Side-chain changes in an antibody Fv against a bacterial globin

The target, a globin from Betaproteobacteria: MRFNTMMVIPLFCLGCMMQPKPEASLYQRIGGLPMLTRISNQTLDIVSKDPKTSRSFEGVKMKTLKESLTNFLCVKTGGDCVYEGETMHKSHADLHITTAEFELMVDVLRERLDVNGVGTREKNELLKILAPMKRDIVTD

The starting antibody Fv: VH: EVQLVESGGGLVKPGGSLKLSCAASGFTFSDYFMSWVRQTPEKRLEWVAMINFVGSKTYYPDSVKGRFTISRDNAKNTLYLQMSSLRSEDTAMYYCARNLLIGEFAYWGQGTLVTVSS VL: DIQMTQSPASQSASLGESVTITCLASQTIYNDLAWYQQKPGKSPQLLIYAADDLADGVPSRFSGSGSGTKFSFKISSLQAEDFVSYYCQQYLNFPLTFGGGTKLEIK

In silico complex, binder last:
Amino acid sequence: MRFNTMMVIPLFCLGCMMQPKPEASLYQRIGGLPMLTRISNQTLDIVSKDPKTSRSFEGVKMKTLKESLTNFLCVKTGGDCVYEGETMHKSHADLHITTAEFELMVDVLRERLDVNGVGTREKNELLKILAPMKRDIVTD
Amino acid sequence: EVQLVESGGGLVKPGGSLKLSCAASGFTFSDYFMSWVRQTPEKRLEWVAMINFVGSKTYYPDSVKGRFTISRDNAKNTLYLQMSSLRSEDTAMYYCARNLLIGEFAYWGQGTLVTVSS
Amino acid sequence: DIQMTQSPASQSASLGESVTITCLASQTIYNDLAWYQQKPGKSPQLLIYAADDLADGVPSRFSGSGSGTKFSFKISSLQAEDFVSYYCQQYLNFPLTFGGGTKLEIK
Repeated sequence: MRFNTMMVIPLFCLGCMMQPKPEASLYQRIGGLPMLTRISNQTLDIVSKDPKTSRSFEGVKMKTLKESLTNFLCVKTGGDCVYEGETMHKSHADLHITTAEFELMVDVLRERLDVNGVGTREKNELLKILAPMKRDIVTD
Repeated sequence: EVQLVESGGGLVKPGGSLKLSCAASGFTFSDYFMSWVRQTPEKRLEWVAMINFVGSKTYYPDSVKGRFTISRDNAKNTLYLQMSSLRSEDTAMYYCARNLLIGEFAYWGQGTLVTVSS
Repeated sequence: DIQMTQSPASQSASLGESVTITCLASQTIYNDLAWYQQKPGKSPQLLIYAADDLADGVPSRFSGSGSGTKFSFKISSLQAEDFVSYYCQQYLNFPLTFGGGTKLEIK
């Protein structure tokens, strides 16, 4: 008689041994602070010089904005950073950003993620995290 | 103090293989992207490979893609470049570099010479 | 691929003079440009990133300017140790690419 131990060993959780490995955070999968800094800097450099979006960056201290965006993305993706900036609504209240301007800036971000080799899954996860910000930023 | 020390260069025949190593110290190795950059006898600088801090993503120019493999061992603080199907135009001084962020090369080793000749 | 055209390939100057080296990118790279110094027998050293930001410890006689496709690197009040080679490098897109270099020689 074989007691294939008829599952007496169900206490030995076979499901636990077959569970997938804990997944790396979105922060890690994107490439951490180095990649987030690069993406932030490149996106802001592009949109601040494109005539379709540049008006929102007149008089802005670009170095400070780059650091702020980088830290924001670091926190939002699960990195170990500190974001001490204002809320999206408060920091954009006087800019009167149009829907068209916002969508162009998102298109640049999407393109820079692609060019830098960020995977489609990670890109979509990041954009999903950022999507609610539209209502806080656009004031037209 | 950041130190990068390359080794494993030498003379190799065309079609041959060679594995370069770079020993890193003075910083938390696993926190940084790392690269290999080479300098030809004509003194031209060419980026050769980059690897993210966990080794899950690698980047290459077309000139070496499929022939060179960058890797890292974060437990040993060591970066590697496996070169295969070597050609005479691969003759160069090979530098290990720590990226500043990605793309800028803030710290460089002293290099290891690879000569590919019949 | 973004090509970087650096000029001149070589330049002579005297101590105390100023020199300017130029890099042209084949397409806009915005401000994603670095400058390196290389002394004979040594590896390159980063001098400038983001077109005009000095790396830590770099003397103020070095400066960079430009954006888009045309960039300049200037050394004011040349000192003896400055008569070495210089390279520009773009990092907007992969592959990362360097200019051909400029050798600065004492007159």

The site was a largely helical surface, comprising a nonpolar patch at Pro34 and Met35 beside the loop residue Gly31, a polar group of Arg38, Gln42 and Arg112, a stretch formed by Asp45, Ile46 and Lys49, and the backbone around Asn116. Binder residues are marked HC (heavy chain) or LC (light chain) and numbered sequentially along each chain; unmarked residues belong to the target. All structures and binding effects described here were computed, and none were measured. Each mutant was made from the best design so far, called the current lead.

The first mutation, LC Phe94→Glu, replaced a ring that rested against Arg38. Compared with the starting design, it was predicted to reduce affinity. The mutant could not be placed reliably, but a negative charge apparently did not substitute for ring packing, even beside an arginine.

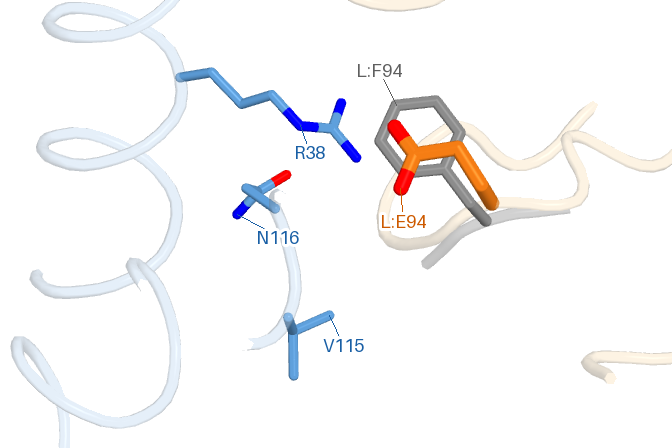
LC Phe94→Glu overlaid on the earlier pose near Arg38, Val115 and Asn116, with the old side chain gray, the new one orange and target residues blue. Dashes in these pictures mark polar contacts in a single prediction; only those that persist from model to model count as bonds in the text.

LC Tyr30→Arg + LC Asn93→Ser changed a tyrosine lying across Asp45, Ile46 and Lys49 and an asparagine hydrogen-bonded to Arg112. The pair underperformed the current lead in the prediction. No dependable structure emerged, and neither mutation could be blamed alone.

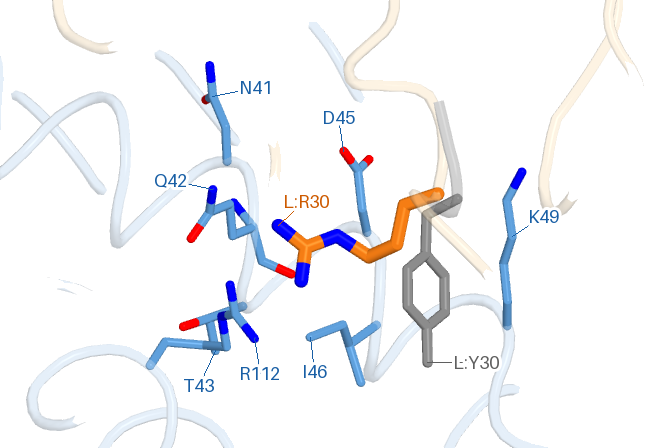
LC Tyr30→Arg overlaid on the earlier pose, with Gln42, Asp45, Ile46 and Lys49.

LC Tyr91→Leu altered a residue whose backbone hydrogen-bonded to Arg38. Predicted affinity increased, and this mutant became the current lead. Its backbone now bonded to Gln42 as well, while HC Lys57 gained a hydrogen bond to the Gly117 backbone. The side chain may have acted indirectly, by changing how the loop settled.

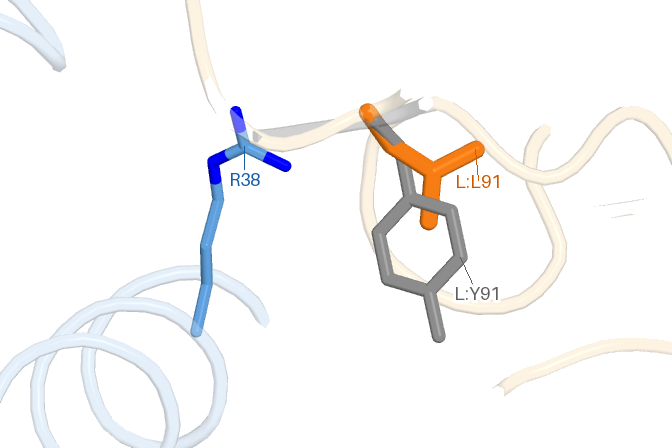
LC Tyr91→Leu beside Arg38.

LC Leu92→Phe replaced a leucine that packed against Gln42 and Arg112 and made backbone hydrogen bonds to both and to Arg38. The mutation tightened modelled binding and was carried forward. The bond to Arg112 disappeared, but the packing extended to Ile46, suggesting that the larger ring covered more nonpolar surface.

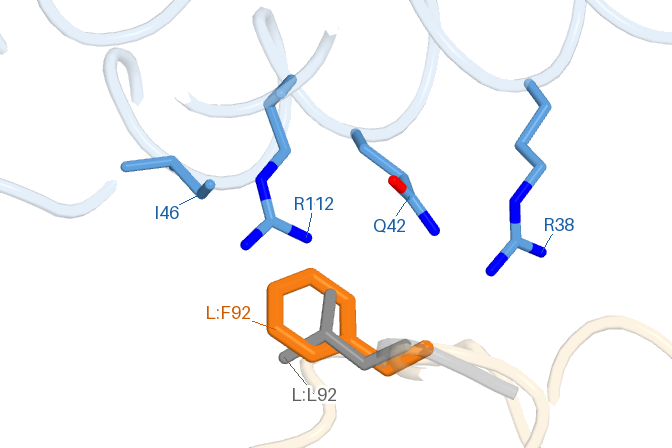
LC Leu92→Phe among Arg38, Gln42, Ile46 and Arg112.

HC Phe33→Trp + HC Phe53→Gln exchanged two rings that touched Gly31, the second also touching Pro34. The computed result was an improvement in binding, so both joined the current lead. Each new residue hydrogen-bonded to the Gly31 backbone, and the tryptophan lay against Pro34 and Met35, although HC Lys57 stopped packing against Gly117. Satisfying exposed backbone plausibly helped, but the two contributions were not separated.

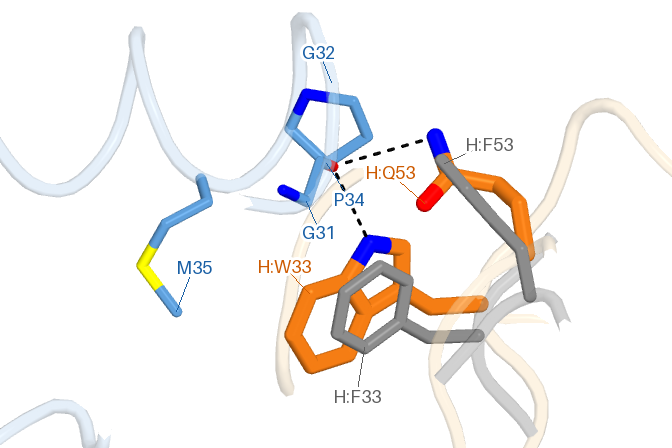
HC Phe33→Trp + HC Phe53→Gln with Gly31, Gly32, Pro34 and Met35.

LC Phe92→Glu put an acid in place of the ring contacting Gln42, Ile46 and Arg112. It was predicted to reduce affinity sharply, and its placement was uncertain. A carboxylate probably suited Ile46 poorly, despite the arginines nearby.

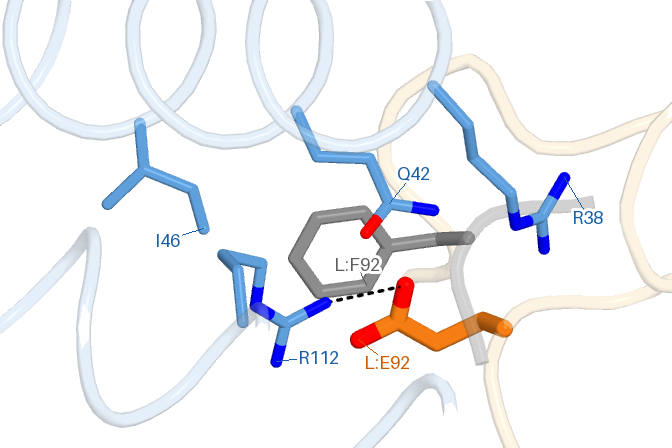
LC Phe92→Glu with Arg38, Gln42, Ile46 and Arg112.

HC Lys57→Asn shortened a side chain hydrogen-bonded to the Gly117 backbone. In the prediction it roughly matched the current lead, which was retained. The asparagine only grazed Arg29 and Gly117, so the lysine's bond seemed to contribute little.

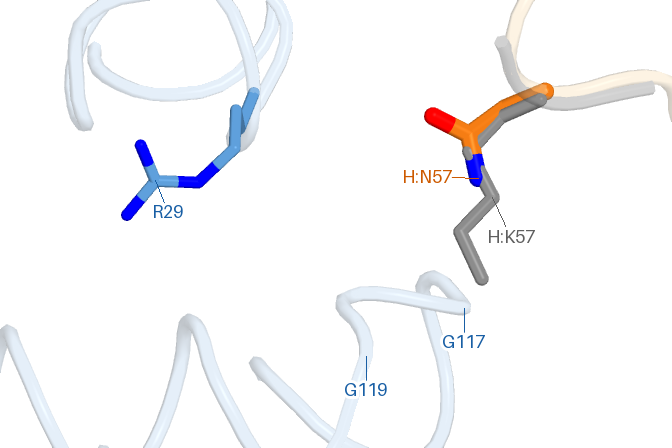
HC Lys57→Asn near Arg29, Gly117 and Gly119.

HC Tyr59→Arg replaced a tyrosine hydrogen-bonded to the Asn116 backbone. The mutant's predicted affinity decreased. Yet the arginine bonded to the backbones of both Val115 and Asn116, and the HC Ile102 backbone gained a bond to Arg38. These contacts did not explain the loss.

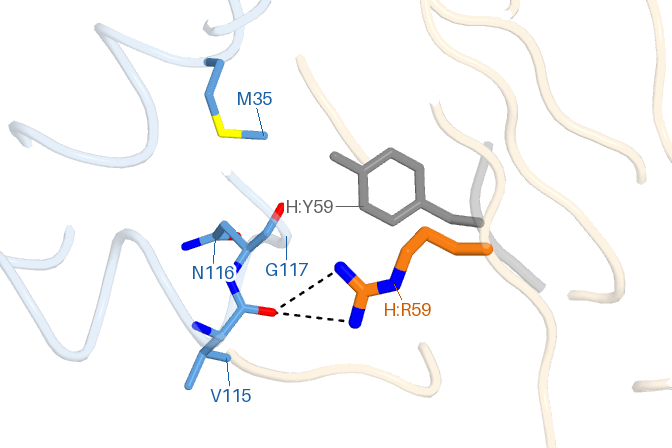
HC Tyr59→Arg with Met35, Val115, Asn116 and Gly117.

LC Tyr30→Lys + LC Asn93→Asp introduced charges where the tyrosine met Asp45, Ile46 and Lys49 and the asparagine bonded to Arg112. Together they greatly loosened modelled binding and left no trustworthy pose. Although each charge looked complementary to a target neighbour, any attraction apparently failed to replace the original contacts.

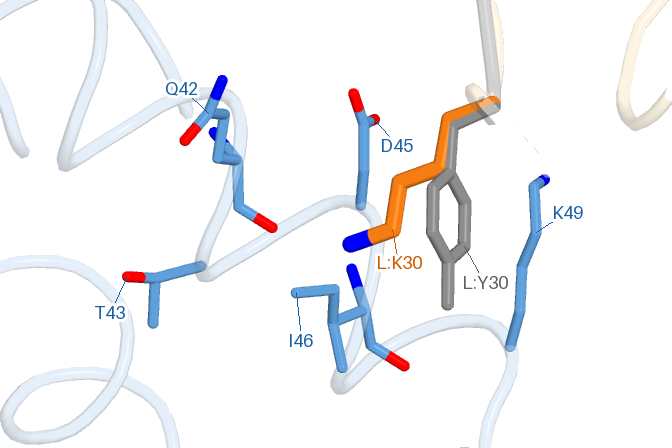
LC Tyr30→Lys overlaid on the earlier pose, with Asp45, Ile46 and Lys49.

LC Asp53→Glu + LC Phe94→Leu changed an aspartate salt-bridged to Lys63 and a ring that now only brushed Arg38, Val115 and Asn116. The computed result was a loss of binding. The glutamate held no stable contact, and the leucine just reached Arg38. The missing salt bridge, the missing ring or both could have been responsible.

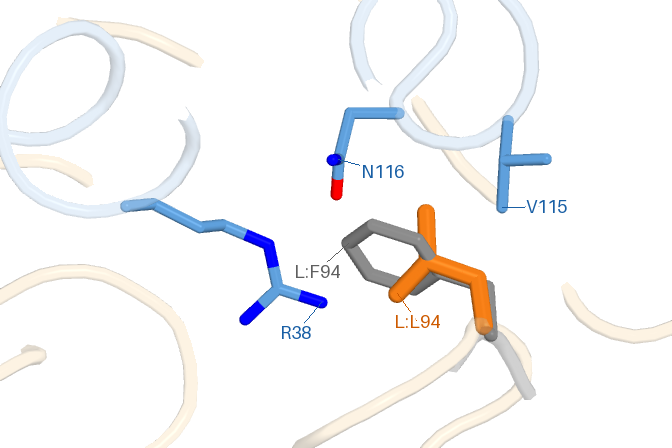
LC Phe94→Leu near Arg38, Val115 and Asn116.

HC Trp33→Ser + LC Tyr30→Gln + LC Asn93→Phe changed the tryptophan on Gly31, Pro34 and Met35, the tyrosine on Asp45, Ile46 and Lys49, and the asparagine bonded to Arg112. The set was predicted to reduce affinity greatly. No reliable structure resulted, though removing two aromatic surfaces at once was a plausible cause.

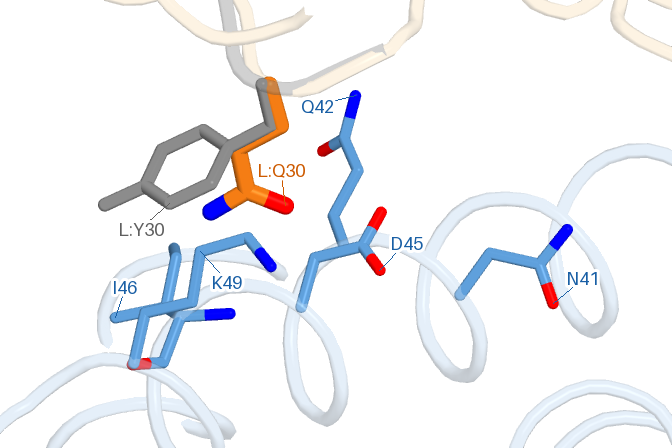
LC Tyr30→Gln overlaid on the earlier pose, with Gln42, Asp45, Ile46 and Lys49.

LC Asn93→Leu changed that hydrogen-bonding partner of Arg112 alone. It ranked about level with the current lead in predicted binding and was not adopted. The leucine made only glancing contact with Arg38, Arg112 and Val115. The hydrogen bond therefore looked dispensable, which cast suspicion on the loss of LC Tyr30 in the earlier combinations, without proving it responsible.

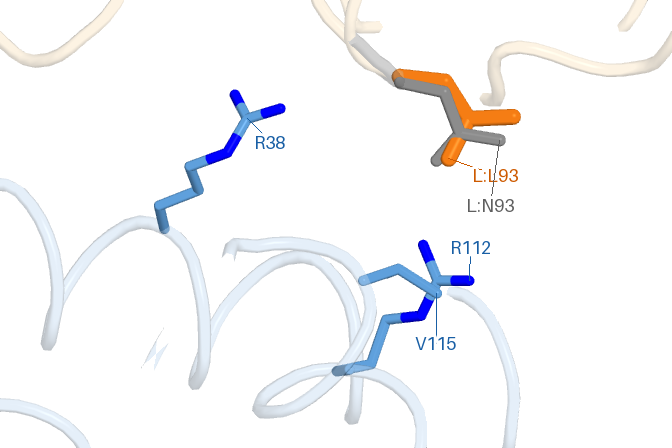
LC Asn93→Leu near Arg38, Arg112 and Val115.

HC Trp33→Gln + HC Ile102→Tyr + LC Phe92→Gln replaced two residues covering Pro34 and Met35, the isoleucine also meeting Arg38, and the ring against Gln42, Ile46 and Arg112. Predicted affinity decreased steeply, and the complex could not be modelled with confidence. Lost nonpolar packing or crowding by the tyrosine might have contributed.

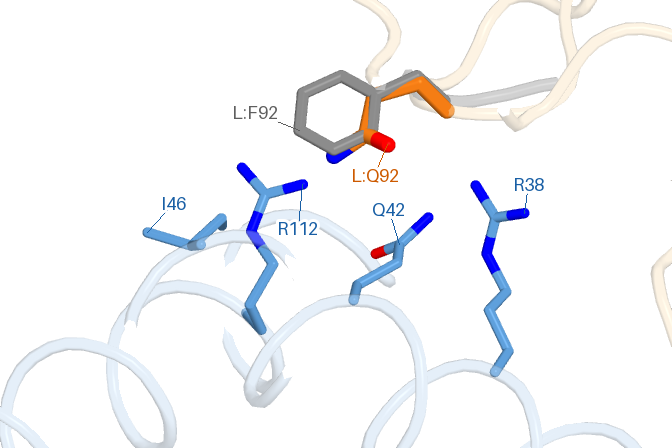
LC Phe92→Gln overlaid on the earlier pose, with Arg38, Gln42, Ile46 and Arg112.

HC Trp33→Phe + LC Phe92→Tyr swapped the rings at the Gly31, Pro34 and Met35 patch and at Gln42, Ile46 and Arg112. The pair roughly preserved modelled binding, and the current lead stayed. HC Phe33 covered its patch without the hydrogen bond, LC Tyr92 lost Ile46, and HC Lys57 again packed against Gly117. Keeping rings there seemed to matter more than any single contact.

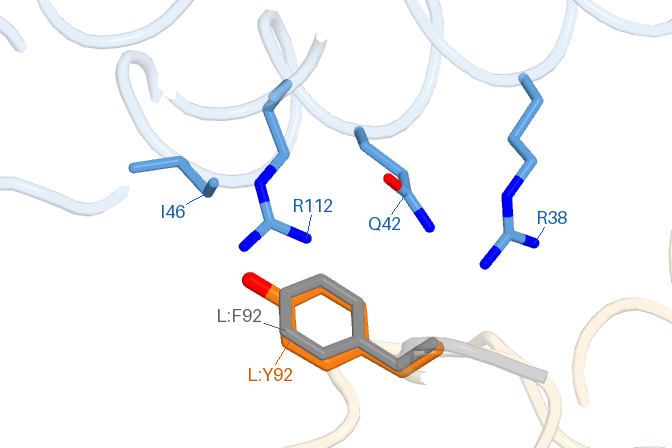
LC Phe92→Tyr with Arg38, Gln42, Ile46 and Arg112.

HC Trp33→Phe + HC Ile102→Val + LC Leu91→Tyr changed the tryptophan on Gly31, Pro34 and Met35, the isoleucine on Pro34, Met35 and Arg38, and the leucine whose backbone bonded to Arg38. The computed result was improved binding, making this the current lead. The phenylalanine still covered its patch, the tyrosine kept the backbone bond, and the valine retained its packing while adding a backbone hydrogen bond to Arg38. The smaller valine may have let its loop approach more closely, but no mutant isolated it.

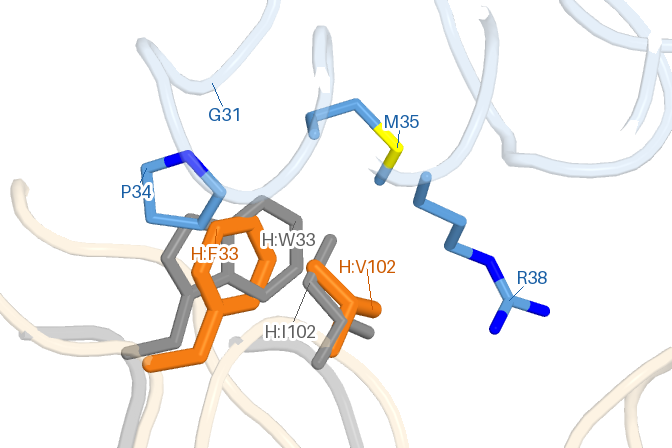
HC Ile102→Val + HC Trp33→Phe with Gly31, Pro34, Met35 and Arg38.

That mutant was the best design overall: VH: EVQLVESGGGLVKPGGSLKLSCAASGFTFSDYFMSWVRQTPEKRLEWVAMINQVGSKTYYPDSVKGRFTISRDNAKNTLYLQMSSLRSEDTAMYYCARNLLVGEFAYWGQGTLVTVSS VL: DIQMTQSPASQSASLGESVTITCLASQTIYNDLAWYQQKPGKSPQLLIYAADDLADGVPSRFSGSGSGTKFSFKISSLQAEDFVSYYCQQYFNFPLTFGGGTKLEIK

It had a confidently modelled interface and was predicted to bind far better than the start. Because two positions had reverted, it differed only by HC Phe53→Gln + HC Ile102→Val + LC Leu92→Phe.

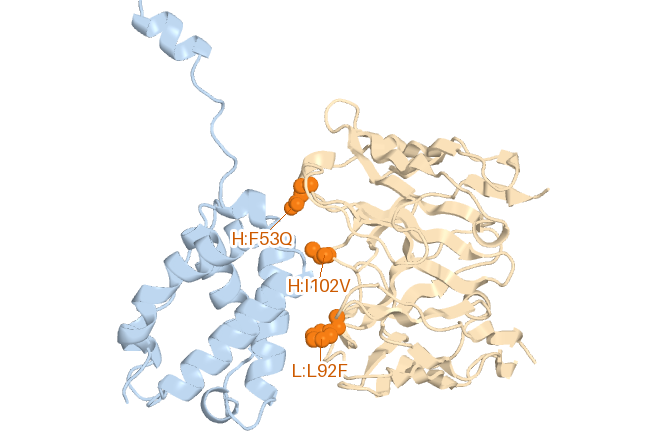
The whole final complex, with the target pale blue, the binder pale orange and side chains that differ from the start as orange spheres.

Overall, the predictions favored nonpolar packing around backbone hydrogen bonds. On the heavy chain, they favored an aromatic ring at HC 33 and a compact aliphatic residue at HC 102 over Pro34 and Met35, with HC Gln53 bonding to the Gly31 backbone, although these were only tested in combinations. Tyrosine was preferred to arginine at HC 59. On the light chain, they favored phenylalanine at LC 92 against Gln42, Ile46 and Arg112, with the backbones of LC 91 and LC 92 holding Arg38. The better designs also kept LC Tyr30, LC Phe94 and the salt bridge from LC Asp53 to Lys63, while HC 57 and LC 93 each tolerated a substitution. The predictions disfavored replacing the rings at LC 30, LC 92, LC 94 and HC 33 with charged or nonaromatic polar residues, even where an opposite charge lay close by on the target.